# Substitutions in an antibody Fv directed at a Pseudomonas peptidase

The binder covers a mostly helical surface of its target, a peptidase from Pseudomonas. Leucine, valine and tyrosine side chains give this surface a hydrophobic middle. Charged helix residues lie to one side, and a short loop carrying an aspartate lies to the other.

Target sequence: MALNKSTQELKKHLKGTATNLETTADEILKLASQMKEVDVTAVLQMVNRLYSDADQLKAYADEVRAKRIVRAKLP

The binder is an antibody Fv, made of a heavy-chain and a light-chain variable domain.

Starting design: VH: QVELVQSGAEVKKPGESLKISCKGSGYTSRLNFIGWVRQAPGKGLEWMGEIFFILSYTEYSPSFQGQVTISADKSISTAYLQWSSLKASDTAMYYCARLDFQLAAFVYWGQGTLVTVSS VL: DIALTQPASVSGSPGQSITISCTGTSSDDGLVKHLSWYQQHPGKAPKLMIYEGTKRPSGVSNRFSGSKSGNTASLTISGLQAEDEADYYCSSLLSGWIRSVFGGGTKLTVL

Co-folded model of the target and the binder:
Amino acid sequence: MALNKSTQELKKHLKGTATNLETTADEILKLASQMKEVDVTAVLQMVNRLYSDADQLKAYADEVRAKRIVRAKLP
Amino acid sequence: QVELVQSGAEVKKPGESLKISCKGSGYTSRLNFIGWVRQAPGKGLEWMGEIFFILSYTEYSPSFQGQVTISADKSISTAYLQWSSLKASDTAMYYCARLDFQLAAFVYWGQGTLVTVSS
Amino acid sequence: DIALTQPASVSGSPGQSITISCTGTSSDDGLVKHLSWYQQHPGKAPKLMIYEGTKRPSGVSNRFSGSKSGNTASLTISGLQAEDEADYYCSSLLSGWIRSVFGGGTKLTVL
Repeated sequence: MALNKSTQELKKHLKGTATNLETTADEILKLASQMKEVDVTAVLQMVNRLYSDADQLKAYADEVRAKRIVRAKLP
Repeated sequence: QVELVQSGAEVKKPGESLKISCKGSGYTSRLNFIGWVRQAPGKGLEWMGEIFFILSYTEYSPSFQGQVTISADKSISTAYLQWSSLKASDTAMYYCARLDFQLAAFVYWGQGTLVTVSS
Repeated sequence: DIALTQPASVSGSPGQSITISCTGTSSDDGLVKHLSWYQQHPGKAPKLMIYEGTKRPSGVSNRFSGSKSGNTASLTISGLQAEDEADYYCSSLLSGWIRSVFGGGTKLTVL
């Protein structure tokens, strides 16, 4: 069965937000690599949190695709 | 479970080339740092250099800059250590280790690759 | 020029406490900010014992403790046991862009 429209929108938003987190993390890494004085370990710890959250959102999007998560069709 | 598996022991002659490998699995983070550590017979651990996979960035110890090449193949999660011309003084155990940046330490170590260079 | 200095050897009897020092050659305490300790038995890969100067990873006995003051870190092993006989290395993840350094190592003998 196909996903209802509200559930498809949820999947799209989860994936979109995950991509935004990844893009932000990539940009932080690029900026930090250009800095003369930076605590690289602290930067990597922050960036890892962003990547980990993105991966979790993709996992939720997979559960939506697999119909283990659905959104009710409400007006 | 994070695991690092290194290629097997090598017996080589001076002047030969060599490329050894370190294949990782079980990672939960895409921030992957693999360091190479040398231990000559009866001696201590020496950090040789490190590769950060996501930026394809390699950092070398001054003692090993220009002496070895560290590289990676991200598609198979594998780091490499390479010599263009081995010397007898390259005889050592070579470990790969993965930096866990949350702990700021090398938590996961390969089993080691023994390289013997003799005539 | 950045180095971590350890004593070449230490010894103790079963049940005693011993301490291994690791001192940076710079007065900057950044050398011990991301300091770790490794245990290595003969023929085996090193094992992480202490990270961030004072913290134990899961599965490491609470007989192992770390401390730091200024540019010196210390590994203390209480209730010394025969299996603690090994080489011990301190290592620092340096500031700037991803570099590491190891101390020269300390051989622990249990008498």

Residues are numbered sequentially along each chain, not by an antibody convention. All structures and binding effects here are model predictions, and experiments might show something different. Each trial is compared with the working design, the best variant up to that point, which at first is the starting design.

Trial 1. Heavy-chain R30W with light-chain W97Y is predicted to reduce affinity for the target. In the working design, heavy-chain R30 in CDR-H1 forms salt bridges with target E22 and D55 and lies against E22 and Y51. Light-chain W97 in CDR-L3 covers target A32, S33 and V40. The pair removes a positive charge and shrinks an aromatic surface. Either could matter, and the variant cannot be placed reliably enough to show new contacts.

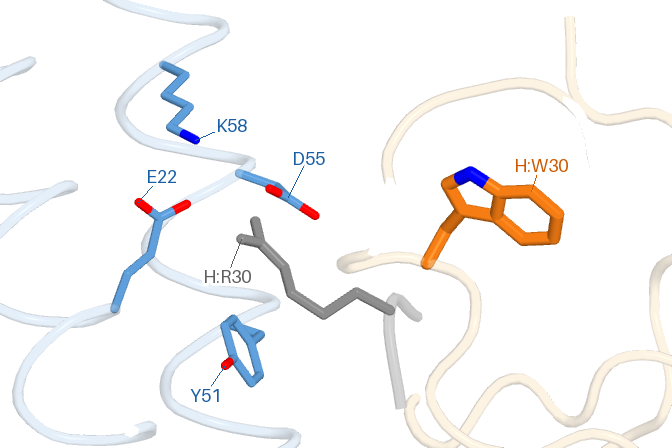
Heavy-chain R30W, with the old side chain in gray, the new one in orange, and target E22, Y51, D55 and K58 in blue. Dashes in these pictures mark polar contacts in a single prediction; the text goes by what most predictions agree on, which may be fewer bonds.

Trial 2. Computationally, the binder carrying heavy-chain R30P and light-chain I98V binds less well than the working design. Proline cannot reproduce the arginine's salt bridges, and valine offers less bulk where light-chain I98, in CDR-L3, meets target V40. With no dependable model of the complex, the loss cannot be divided between them.

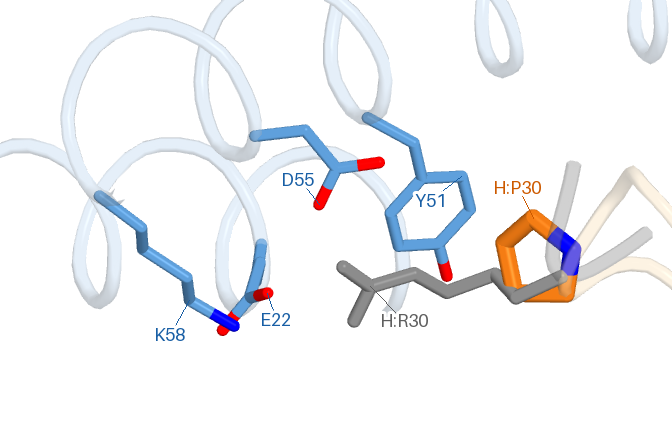
Heavy-chain R30P beside target E22, Y51, D55 and K58.

Trial 3. What heavy-chain R30P and I54L do together is weaken predicted binding. Heavy-chain I54, in CDR-H2, rests against target L29 and Y51. Leucine keeps its size and hydrophobicity but branches at a different carbon. Proline is the more drastic change chemically, although the variant's position on the target is uncertain and this trial isolates neither substitution.

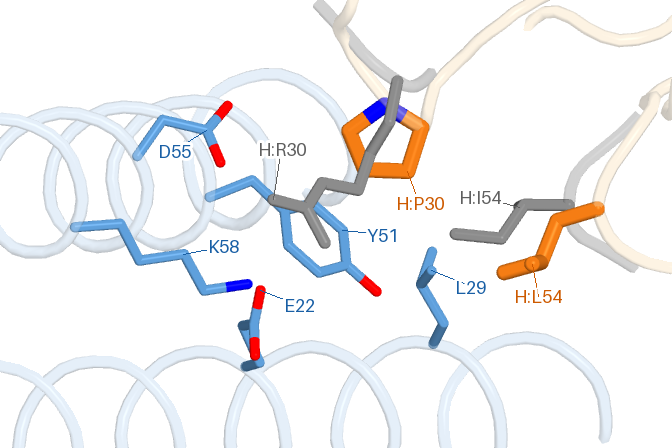
Heavy-chain R30P and I54L, laid onto the earlier design's pose, with target E22, L29, Y51, D55 and K58.

Trial 4. When it comes to heavy-chain F52L with Q102K, modelled binding gets worse. Heavy-chain F52, in CDR-H2, sets its ring against target L29 and L44, whereas heavy-chain Q102, in CDR-H3, only grazes target Q45 and N48. A leucine may fill the hydrophobic space less completely, but no trustworthy structure emerges, and the added charge could also contribute.

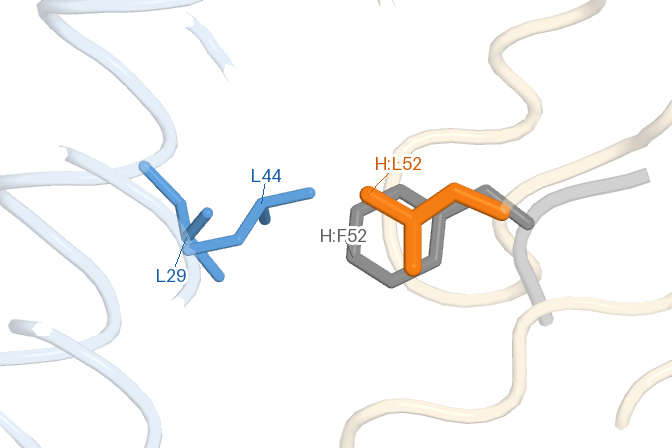
Heavy-chain F52L with target L29 and L44.

Trial 5. Light-chain H34Y is predicted to leave affinity about the same. The histidine, in CDR-L1, touches target T41. Tyrosine keeps that contact and also reaches target D39, packing against it and forming a hydrogen bond. Meanwhile heavy-chain L31 loses contact with target L44, which may offset the gain. An added hydrogen bond need not improve the interface as a whole, and the substitution is not adopted here.

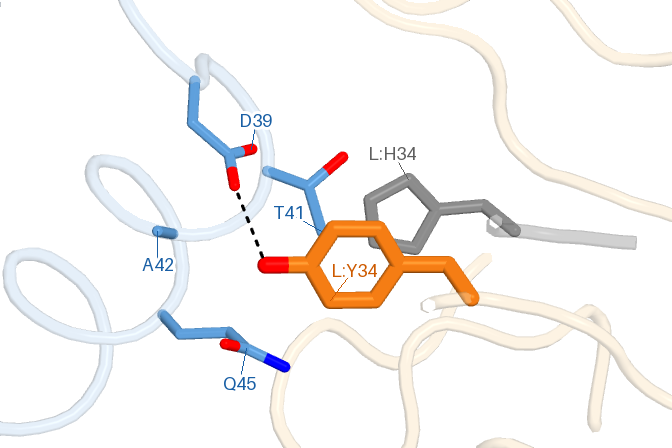
Light-chain H34Y with target D39, T41, A42 and Q45.

Trial 6. In the calculation, the binder carrying heavy-chain R30W alone compares unfavorably with the working design. This substitution is thus costly even without its partner from trial 1. Its new contacts are unresolved, but a neutral ring cannot pair with target E22 and D55 as arginine does, which is a plausible cause.

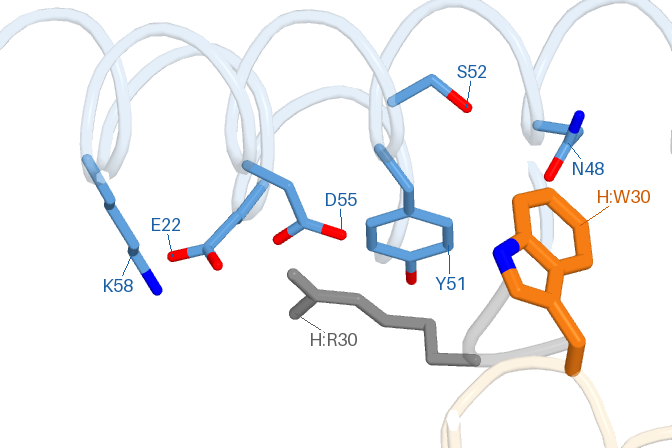
Heavy-chain R30W, laid onto the earlier design's pose, among target E22, N48, Y51, S52, D55 and K58.

Trial 7. The net effect of heavy-chain F101L with light-chain L93Q is to leave predicted binding much as it is. Heavy-chain F101, in CDR-H3, lies against target L44, Q45 and N48. Leucine retains only the packing with L44, along with a hydrogen bond from its backbone to Q45. Light-chain position 93, in CDR-L3, just brushes target T41 with either residue. The aromatic ring appears dispensable in this combination, and the working design stays unchanged.

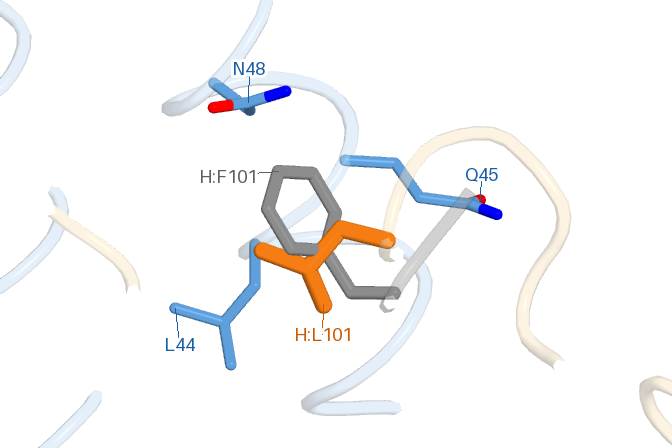
Heavy-chain F101L with target L44, Q45 and N48.

Trial 8. With heavy-chain R30P on its own, computed binding declines. The model gives no reliable arrangement of the complex. Proline restricts the backbone and may distort CDR-H1, but tryptophan also fares poorly here, so the simpler inference is that both suffer from losing the salt bridges to target E22 and D55.

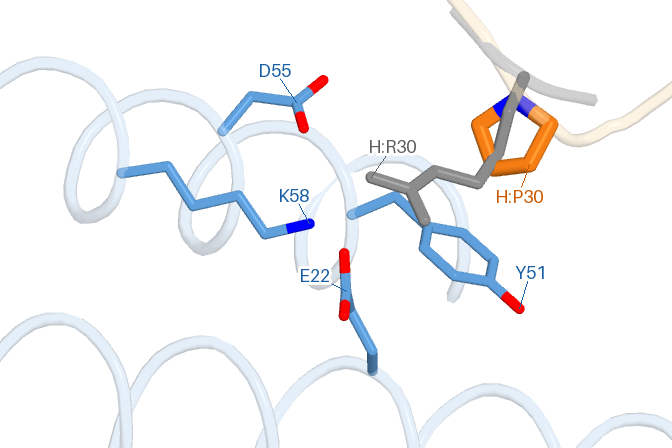
Heavy-chain R30P and the target residues E22, Y51, D55 and K58.

Trial 9. Heavy-chain S29N with R30S is expected to lower affinity. In the working design, heavy-chain S29 in CDR-H1 hydrogen-bonds to target N48. Whether asparagine can do likewise is unclear, because the variant has no well-defined placement. Serine at position 30 is short and uncharged, so the result fits a need for the arginine, though the two effects are not separated.

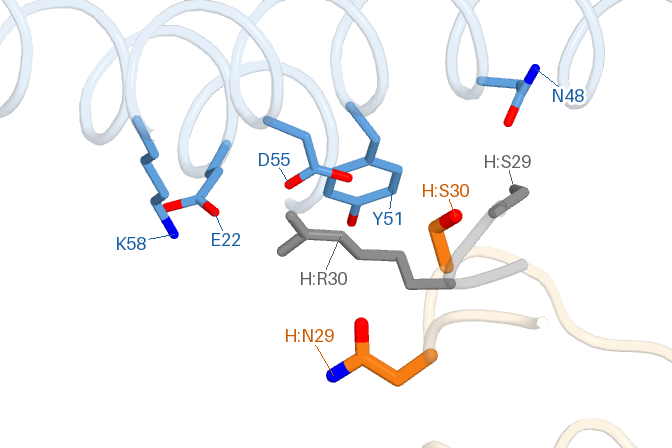
Heavy-chain S29N and R30S, laid onto the earlier design's pose, with target E22, N48, Y51, D55 and K58.

Trial 10. Computationally, the binder carrying heavy-chain Y57R binds more favorably than the working design. The tyrosine, in CDR-H2, makes no lasting contact with the target. Arginine lies against target S33 and hydrogen-bonds to its backbone, so a long, flexible donor probably helps by adding an attachment point. Heavy-chain R30 stops packing against target E22 but keeps its salt bridges. Y57R enters the working design.

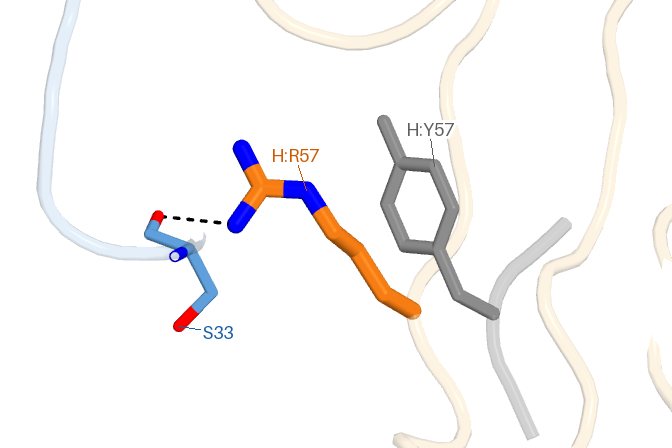
Heavy-chain Y57R with target S33.

Trial 11. What heavy-chain F52V does is reduce predicted binding. Phenylalanine spans target L29 and L44, while valine makes no persistent contact with the target. Heavy-chain R30 regains its packing against target E22, evidently without making up the difference. Hydrophobicity alone seems insufficient at position 52: the side chain must also reach its partners.

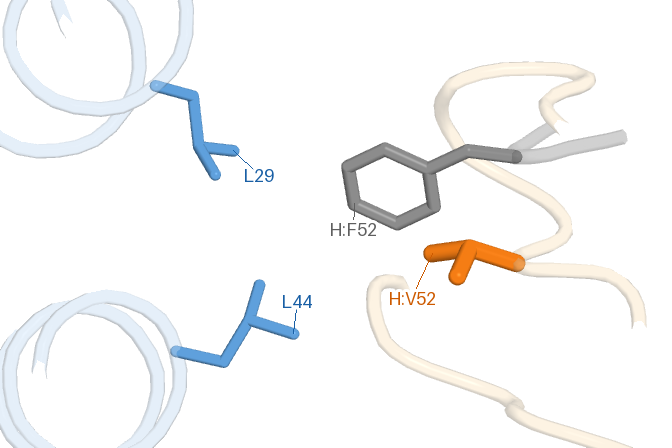
Heavy-chain F52V with target L29 and L44.

Trial 12. In the case of heavy-chain F33N, modelled binding gets weaker. This CDR-H1 phenylalanine rests on target L44. Asparagine is smaller and polar, a poor companion for a leucine side chain. Lost hydrophobic packing is the likely cause, although the variant's structure is too uncertain to confirm it.

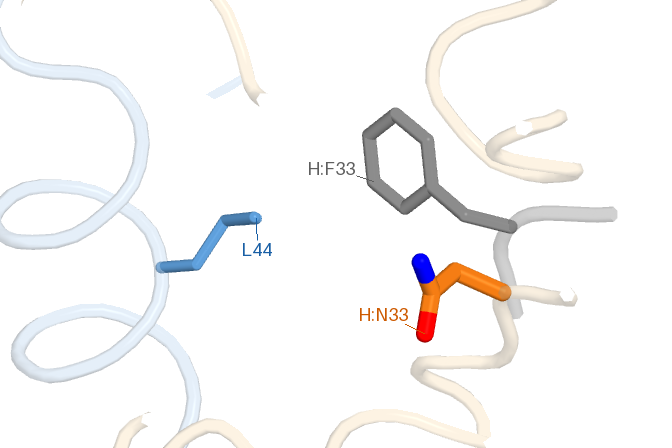
Heavy-chain F33N with target L44.

Trial 13. Heavy-chain S29R with Q102P is predicted to roughly preserve affinity. The serine now only skims target N48, and arginine finds no steady partner. Proline, like the glutamine it replaces, lightly touches target Q45 and N48. Elsewhere, light-chain I98 gains contact with target T41, while heavy-chain L31 and I54 lose target L44 and Y51, respectively. Both substituted positions seem peripheral in this design, and the pair is not carried forward.

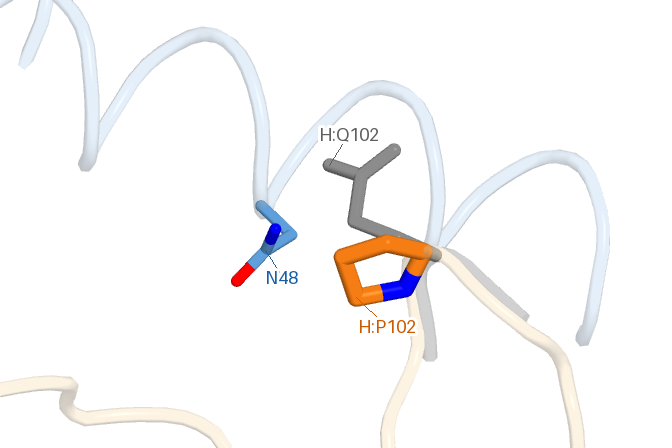
Heavy-chain Q102P near target N48, with the old binder laid onto the new pose.

Trial 14. In the calculation, the binder carrying heavy-chain R30L and L31I binds far less favorably than the working design. Leucine removes the charge that pairs with target E22 and D55. Next door in CDR-H1, heavy-chain L31 nestles among target L44, V47, N48 and Y51, where isoleucine, branched closer to the backbone, may fit poorly. Disturbing adjacent anchors could explain the large loss, but there is no credible bound structure, and L31I is not tested alone.

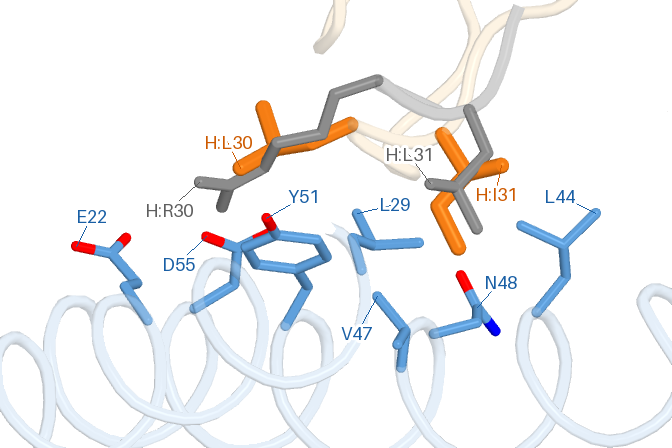
Heavy-chain R30L and L31I with target E22, L29, L44, V47, N48, Y51 and D55.

Trial 15. Together, light-chain H34Y and I98P boost predicted binding. Tyrosine again keeps target T41 and adds packing and a hydrogen bond with D39. Proline keeps the isoleucine's contact with target V40 and also meets L44, as light-chain W97 now does. Heavy-chain L31 and F52 give up target L44, and heavy-chain F101 gives up target N48. H34Y alone makes little difference in trial 5, which hints at a role for proline or the combination, but that comparison lacks heavy-chain Y57R. Both substitutions join the working design.

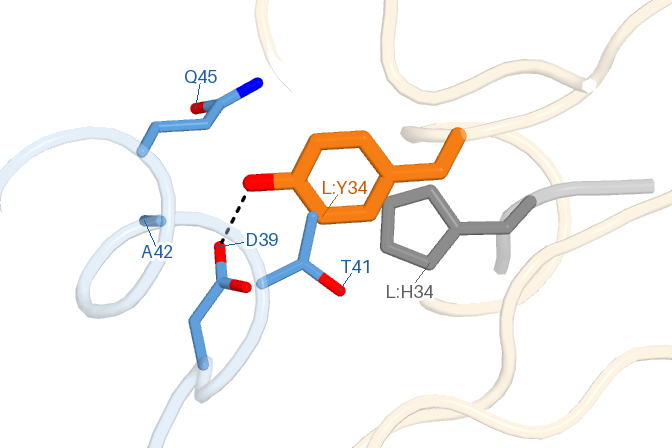
Light-chain H34Y beside target D39, T41, A42 and Q45.

Trial 16. When it comes to light-chain G96I, computed binding gets worse. This CDR-L3 glycine forms a backbone-to-backbone hydrogen bond with target V38, whereas isoleucine makes only glancing contact with V38 and V40. Light-chain S95 gains a backbone hydrogen bond with target V40, and target L44 trades light-chain W97 for heavy-chain F52. Glycine's small size and flexibility probably allow a close approach that isoleucine disrupts.

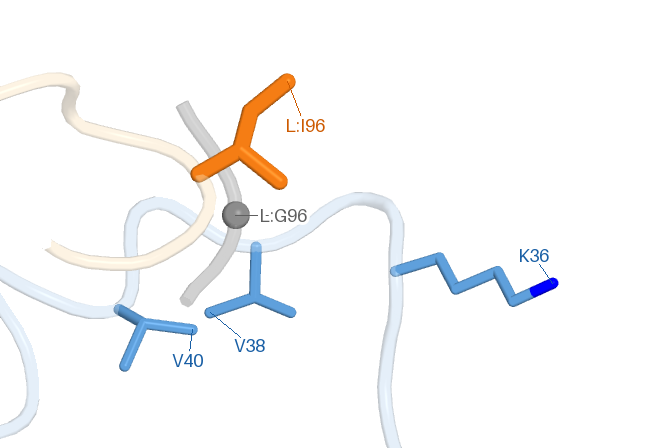
Light-chain G96I with target K36, V38 and V40.

Trial 17. Light-chain P98M is predicted to reduce affinity. Methionine touches target V40 and L44 just as proline does, so the local contacts do not explain the result. Farther away, light-chain W97 loses target L44 and heavy-chain L55 loses target L29, while heavy-chain F52 regains L44. Proline's rigid ring may hold CDR-L3 in a shape that suits the surrounding packing.

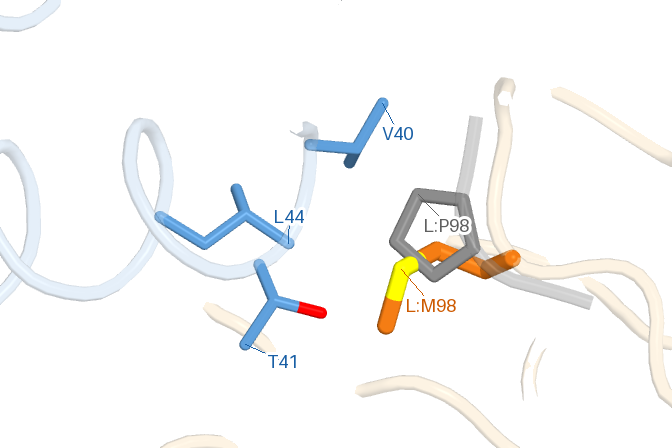
Light-chain P98M with target V40, T41 and L44.

Trial 18. Computationally, the binder carrying heavy-chain F101V and light-chain S100A binds better than the working design. Valine keeps the contact with target L44 and the backbone hydrogen bond to Q45, and also packs against Q45. Neighboring heavy-chain Q102 gains hydrogen bonds with that same glutamine, and heavy-chain R57 renews its packing on target S33. Light-chain position 100, in CDR-L3, has no stable target contact before or after. The smaller valine may let CDR-H3 settle closer, but an indirect effect of alanine cannot be excluded. Both are kept.

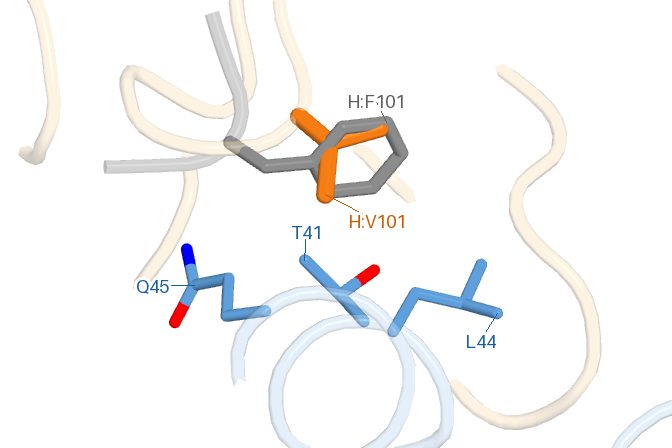
Heavy-chain F101V with target T41, L44 and Q45.

The best design overall is that of trial 18, which carries heavy-chain Y57R and F101V and light-chain H34Y, I98P and S100A. It is predicted to bind far better than the starting design, with moderate confidence in the modelled interface.

Final design: VH: QVELVQSGAEVKKPGESLKISCKGSGYTSRLNFIGWVRQAPGKGLEWMGEIFFILSRTEYSPSFQGQVTISADKSISTAYLQWSSLKASDTAMYYCARLDVQLAAFVYWGQGTLVTVSS VL: DIALTQPASVSGSPGQSITISCTGTSSDDGLVKYLSWYQQHPGKAPKLMIYEGTKRPSGVSNRFSGSKSGNTASLTISGLQAEDEADYYCSSLLSGWPRAVFGGGTKLTVL

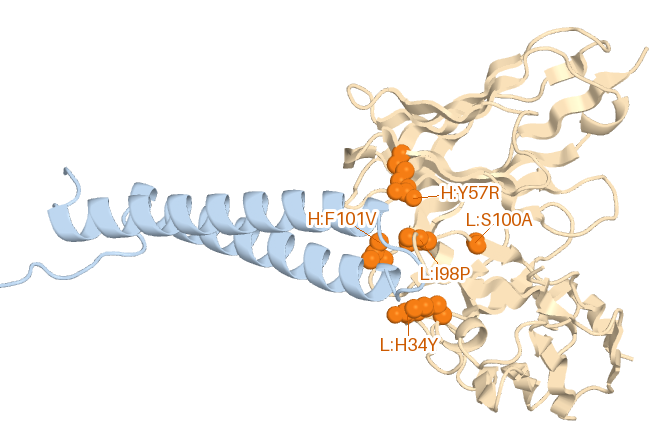
The whole final complex, with the target in pale blue, the binder in pale orange, and side chains that differ from the start as orange spheres.

Against this target, the predictions favor hydrophobic packing flanked by well-placed polar groups. At the charged edge they favor arginine at heavy-chain position 30, paired with target E22 and D55 despite the nearby K58. Across the middle they favor keeping heavy-chain L31 against target V47, N48 and Y51, and large nonpolar side chains at heavy-chain positions 33 and 52, facing target L44 and L29. Heavy-chain I54 and L55 add cover over that second leucine, and heavy-chain R57 reaches the backbone of target S33. Heavy-chain position 101 needs no ring, as valine serves well alongside light-chain A100.

Around the target's loop, the favored CDR-L3 has glycine at light-chain position 96 for a backbone bond to target V38, followed by tryptophan and proline over V40 and L44. Light-chain K33 forms a salt bridge with target D39, and light-chain Y34 hydrogen-bonds to it, although the tyrosine accompanies a predicted gain only together with light-chain P98. The predictions argue against removing the charge at heavy-chain position 30, putting small or polar residues in place of heavy-chain F33 and F52, adding bulk at light-chain position 96, and exchanging the light-chain proline at 98 for a flexible methionine.